The target was an excisionase family DNA binding domain-containing protein from Desulfovibrio.

Target sequence: MEDLKNKGRRLNWRQACELLGCGKTRFYALIRKGMLPAYRVTGGKRGLWVYESECQGLVQCITSVAPENEAK

Starting nanobody, numbered sequentially along the chain: QVQLQESGGGLVQPGGSLRLSCAASGSSISNHPVGWYRQAPGKQREPVAISFSNGNTVYAEPVKGRFTISRDNAQNKVYLQMNSLKPEDTAVYYCWLLDFDKFAVSWGQGTQVTVSS

Folding the sequences together gives this model.
């Protein structure tokens, strides 16, 4: 079982966009489509973040999905 | 609608090198993440490398220092230079593209790399 404390650095949307080479709209679409996990303060308040390790591991999320397994 | 076709696989001795190519058609790669993954017989698919459109790259730990991903936006191609190959690198190598317009992943058909003495 993975320890949440070892996920590393937290990125806000601006930092994540810089890492991923995309704009804000594409960044939030990745989250909405379930391609990038996102986290926020309890209660749904604004202040959403992602982990740098999960942005760098986007390949793993992609490679774990079967080519024909598109959820729609 | 993006079509991907890999080439450059083959049989090579340990310590050797290969360069894989992936030709994309149907859309430009310029604004999309592209990369490689591999699957050995009887094993789960595993990531190899990503190239983000801003020039950032990410490598899986087993290949760092030995493999280099690059792209040629003008020719709409992605490359994987594989050096110092080991038997454990034996797998089918697939290129992929994350289409940021459709939020869909396109996969190639794969190219076999075999590293054997």
């Amino acid at each position: 079982m993975e320890d949440l404390k070892n996920k590393g650095r937290r990125l806000n949307w601006r930092q994540a966009c810089e890492l991923l080479g995309c704009g804000k709209t594409r960044f939030y679409a990745l989250i909405r489509k379930g391609m990038l996990p996102a986290y926020r303060v309890t209660g749904g308040k604004r202040g959403l973040w992602v982990y740098e390790s999960e942005c760098q591991g986007l390949v793993q999320c992609i490679t774990s999905v079967a080519p024909e397994n598109e959820a729609k | 609608q993006v079509q991907l076709q890999e080439s450059g696989g083959g049989l090579v001795q340990p310590g050797g090198s290969l360069r894989l190519s992936c030709a994309a058609s149907g859309s430009s790669i310029s604004n999309h993440p592209v990369g490689w993954y591999r699957q050995a017989p009887g094993k789960q698919r595993e990531p190899v490398a990503i190239s983000f459109s801003n020039g950032n790259t990410v490598y899986a730990e087993p290949v760092k220092g030995r493999f280099t991903i690059s792209r040629d936006n003008a020719q709409n191609k992605v490359y994987l230079q594989m050096n110092s190959l080991k038997p454990e690198d034996t797998a089918v190598y697939y290129c992929w593209l994350l289409d940021f317009d459709k939020f869909a992943v396109s996969w190639g058909q794969g190219t076999q790399v075999t590293v054997s003495s």

All structures and binding effects described here were predicted by computation, and none was measured in a laboratory.

The first variant made the substitution L98Y in the binder's CDR3, where leucine lay against target M35, L58 and I62. It was predicted to be tolerated, and the starting design remained the reference, the best design so far. Tyrosine kept only I62, and the binder shifted, losing CDR2 contacts while its P33 met target L20 and V59. These gains and losses may have balanced.

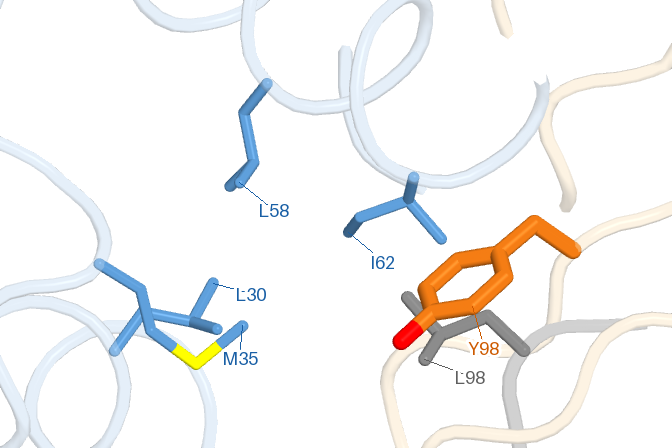
L98Y is shown with target L30, M35, L58 and I62, with the old side chain gray, the new one orange and target residues blue. These views use one predicted model apiece and draw its polar contacts as dashes; some don't hold up in repeat predictions, and the text doesn't count them.

The next variant combined I50F, N54D and F100D. Binder I50 had grazed target Q56 and L58, N54 had hydrogen-bonded to the backbone of target E18, and F100 had rested on target C22, R26 and L30. The set was predicted to weaken binding and was dropped. No reliable bound arrangement emerged. A charge beside nonpolar C22 and L30 was a plausible cost, but the substitutions could not be judged separately.

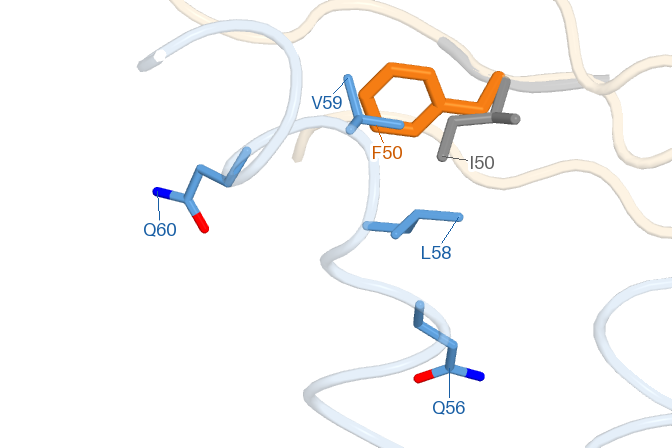
I50F is laid onto the earlier design's pose beside target Q56, L58, V59 and Q60.

F52E replaced a CDR2 phenylalanine that touched target L20. The substitution was predicted to be damaging and was not kept. The binder could not be placed with confidence, perhaps because a charged glutamate was a poor replacement for a ring covering a leucine.

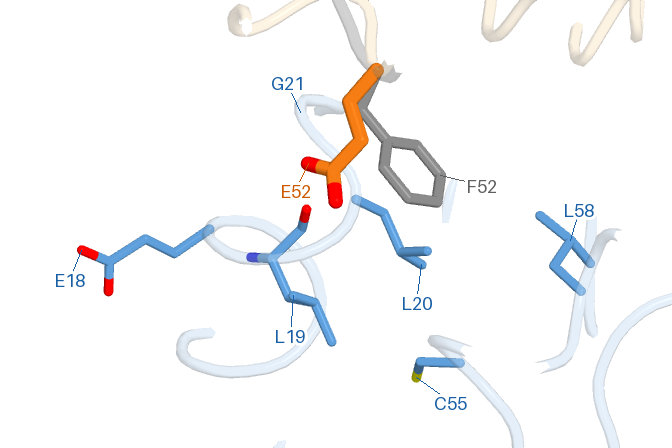
F52E is laid onto the earlier design's pose near target E18 to G21, C55 and L58.

L98H returned to the leucine that contacted target M35, L58 and I62. Predicted binding was essentially unchanged, so the reference stood. Like tyrosine, histidine retained only I62, and the binder moved to bring its P33 against target L20 and V59. The interface seemed able to absorb a more polar ring here by repositioning.

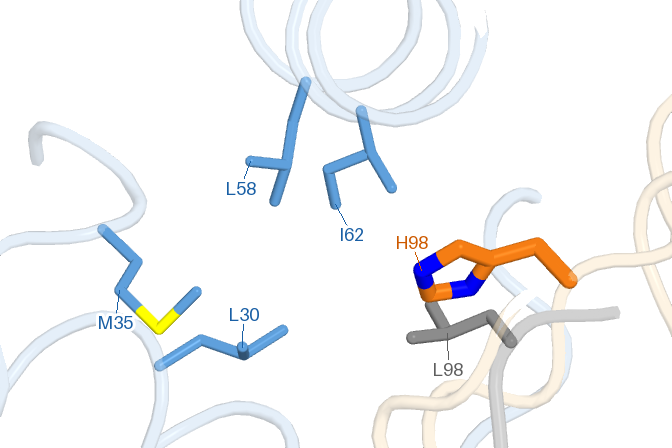
L98H is shown with target L30, M35, L58 and I62.

F52D put aspartate in place of the ring that lay on target L20. Binding was predicted to weaken, and phenylalanine stayed. As with glutamate, no dependable pose was found, suggesting that neither length of acidic side chain could replace the nonpolar contact.

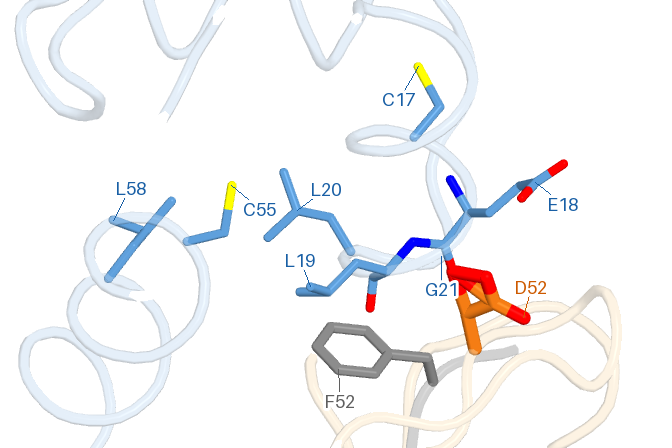
F52D appears beside target C17 to G21, C55 and L58.

V58N altered a CDR2 valine that leaned on target Q56. It was predicted to be tolerated but was not adopted. Asparagine touched the same glutamine, whose polar side chain apparently accepted either neighbor.

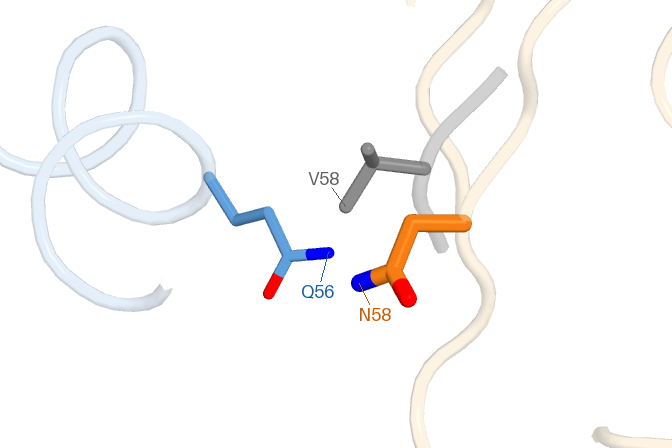
V58N is shown next to target Q56.

F52V, V58L and F103V were tried together. Binder F52 had contacted target L20, V58 had met target Q56, and F103 in CDR3 had spread across target R26, A29, L30, K33 and M35. This variant was predicted to be damaging and was set aside. It gave no trustworthy pose. Shrinking both aromatic residues probably removed useful packing, though no single substitution could be blamed.

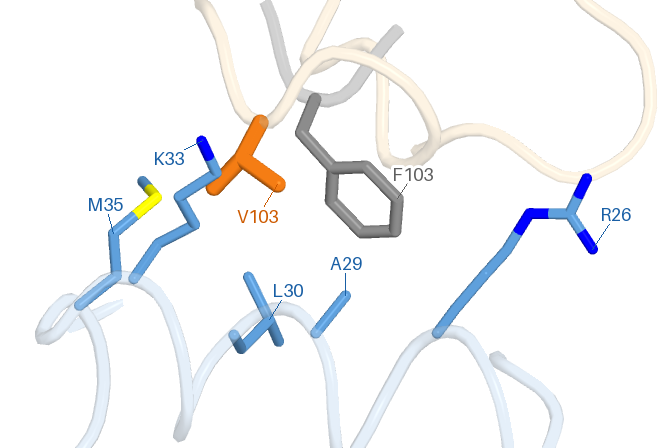
F103V is shown among target R26, A29, L30, K33 and M35.

A104M lengthened a CDR3 residue that only brushed target M35. The predicted effect was neutral, and alanine remained. Methionine found no consistent partner on the target, so the extra length presumably went unused.

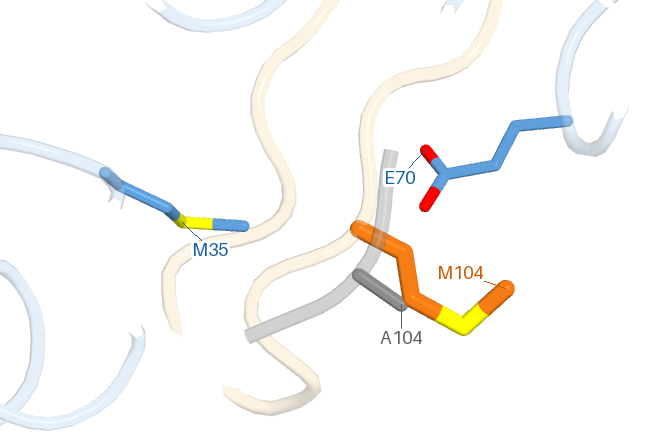
A104M appears with target M35 and E70.

Another variant joined S53A, N56T and F103L. In CDR2, S53 and N56 had hydrogen-bonded to the target backbone at G21 and L19, respectively, while F103 had covered target R26, A29, L30, K33 and M35. The combination was predicted to strengthen binding greatly and became the reference.

The binder shifted, and its A53 formed a backbone-to-backbone hydrogen bond with target L19. Binder T56 only skimmed the surface, and L103 kept just target R26. Binder F52 moved off target L20 and gained Q56, binder P33 settled on target L20 and V59, and binder N54 lost its earlier contacts. The gain may have come from this overall reseating, with no one substitution demonstrably responsible.

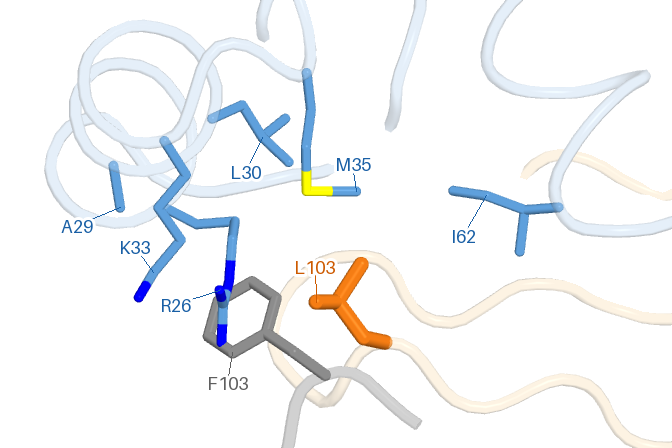
F103L is shown with target R26, A29, L30, K33, M35 and I62.

On that background, W96S removed a CDR3 tryptophan that pressed against target V59 and T63. The substitution was predicted to be advantageous and was carried forward. Serine scarcely reached T63, while binder L98 lost target T63 and binder F100 lost target C22. These losses did not explain the improvement, although relief of crowding was one possibility.

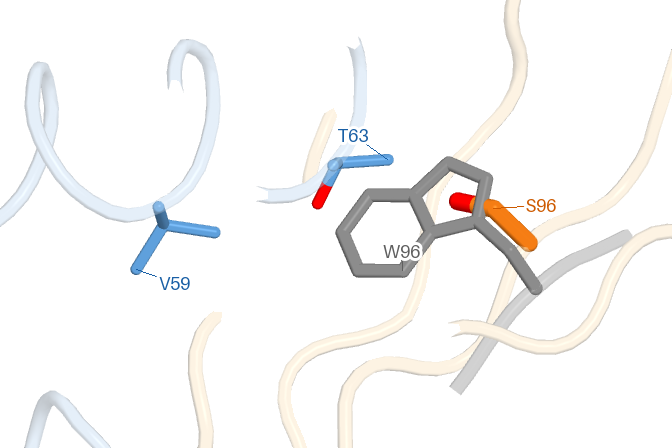
W96S appears beside target V59 and T63.

L103I changed the branching of the leucine that touched target R26. Little changed in predicted binding, and leucine was retained. Isoleucine reached target I62 as well as R26, and binder A104 picked up target N69. Either isomer seemed adequate, since the added contacts brought no clear benefit.

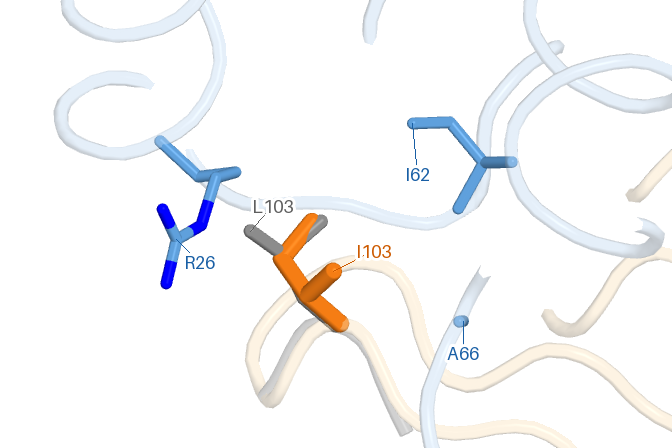
L103I is shown with target R26, I62 and A66.

F100M replaced a ring that by then sat among target L20, L30, L58, V59 and I62, with its backbone hydrogen-bonded to target R26. Binding was predicted to strengthen, making this variant the reference. Methionine preserved the hydrogen bond and most of the packing, giving up target L58 and gaining C22. A flexible, nonaromatic chain may have fitted this hydrophobic patch more comfortably than a rigid ring.

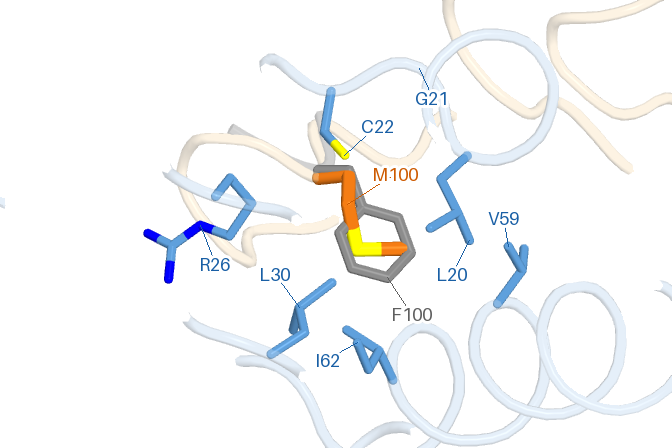
F100M appears among target L20, G21, C22, R26, L30, V59 and I62.

M100L then exchanged that methionine, which contacted target L20, C22, L30, V59 and I62. Leucine was predicted to be tolerated, without displacing the reference. It held the backbone bond to target R26 and all the packing except V59. The site therefore seemed to suit an aliphatic side chain of about this size, with no special need for sulfur.

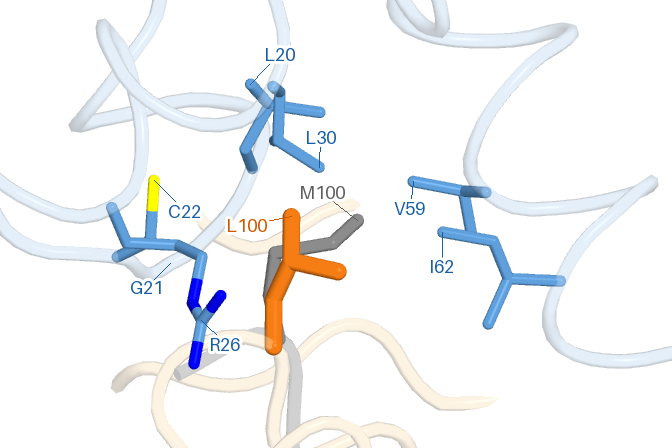
M100L appears among target L20, G21, C22, R26, L30, V59 and I62.

V105P introduced proline in CDR3 where valine rested on target T63 and A66. The prediction showed no appreciable change, and valine stayed. Proline touched only T63, which suggested that the A66 contact was dispensable.

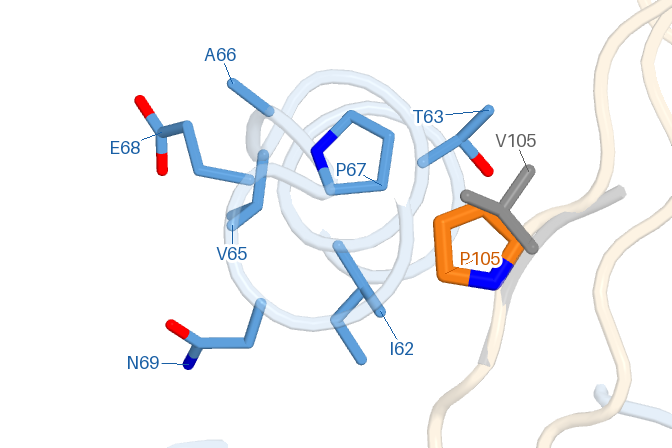
V105P is shown with target I62, T63 and V65 to N69.

V105L enlarged the same valine beside target T63 and A66. It was predicted to weaken binding and was discarded. Leucine, like proline, kept only T63, but binder M100 also lost target V59 and binder W107 lost target T63. New hydrogen bonds from binder Y37 and T56 to target T63 and Q56, respectively, evidently did not compensate. The longer side chain may have disturbed packing that compact valine and proline left intact.

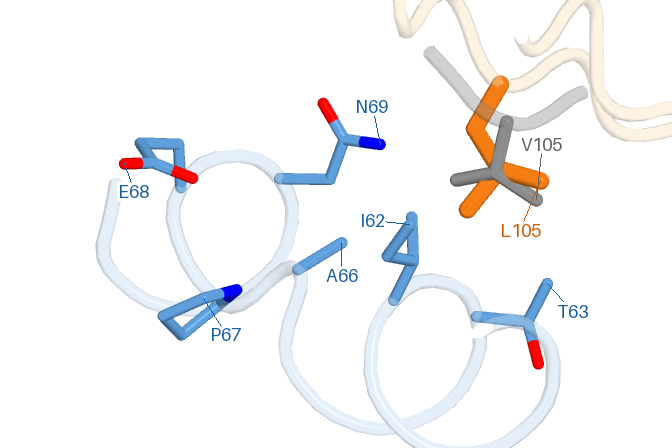
V105L is shown with target I62, T63 and A66 to N69.

F52I replaced the CDR2 ring, which in this reference lay across target L19, Q56 and V59. The substitution was predicted to be severely damaging and was rejected. Isoleucine touched the same residues, so the contact partners alone did not explain the loss. Taken with the acidic variants in the starting design, this suggested that the broad, flat ring mattered beyond simple hydrophobicity.

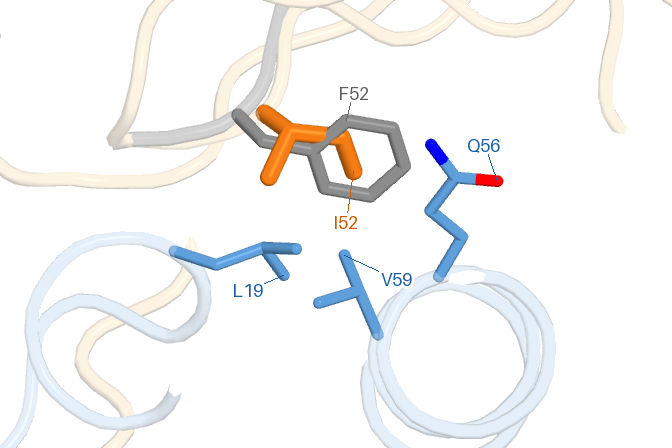
F52I appears beside target L19, Q56 and V59.

The best design overall carried S53A, N56T, W96S, F100M and F103L. It was predicted to bind far more strongly than the starting nanobody, and its interface was modelled with confidence.

Final sequence: QVQLQESGGGLVQPGGSLRLSCAASGSSISNHPVGWYRQAPGKQREPVAISFANGTTVYAEPVKGRFTISRDNAQNKVYLQMNSLKPEDTAVYYCSLLDMDKLAVSWGQGTQVTVSS

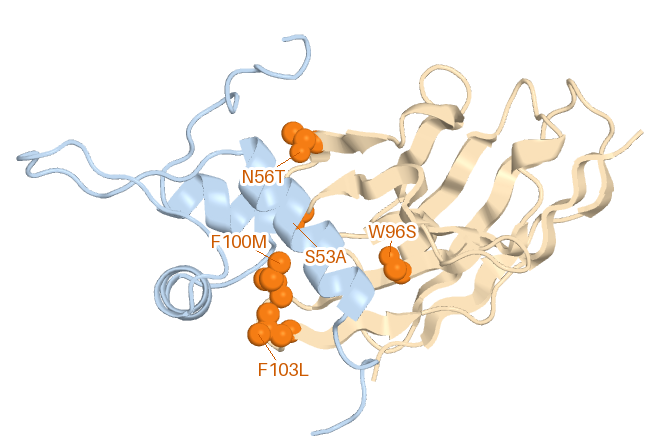
The whole final complex is shown with the target pale blue, the binder pale orange and the side chains that differ from the start as orange spheres.

Overall, the predictions favored a binder that covered the target's nonpolar L19, L20, C22, L30, V59 and I62. The clearest preferences were for phenylalanine at binder position 52 and a medium-sized aliphatic residue, methionine or leucine, at 100. Small serine was preferred to tryptophan at 96. Binder A53, T56 and L103 were favored as a group, with isoleucine equally acceptable at 103, and position 105 suited compact valine or proline.

Backbone hydrogen bonds bordered this packing in the final model, linking binder A53 and N54 to target L19 and E18, and binder M100 and D101 to target R26. Binder P33, Y37 and W107 added contacts but were never varied. Binder positions 58, 98 and 104 tolerated the single substitutions tried in the starting design, without gain. The predictions argued against acidic residues or isoleucine at 52 and leucine at 105, and, less certainly because it was tried only in combination, against aspartate at 100.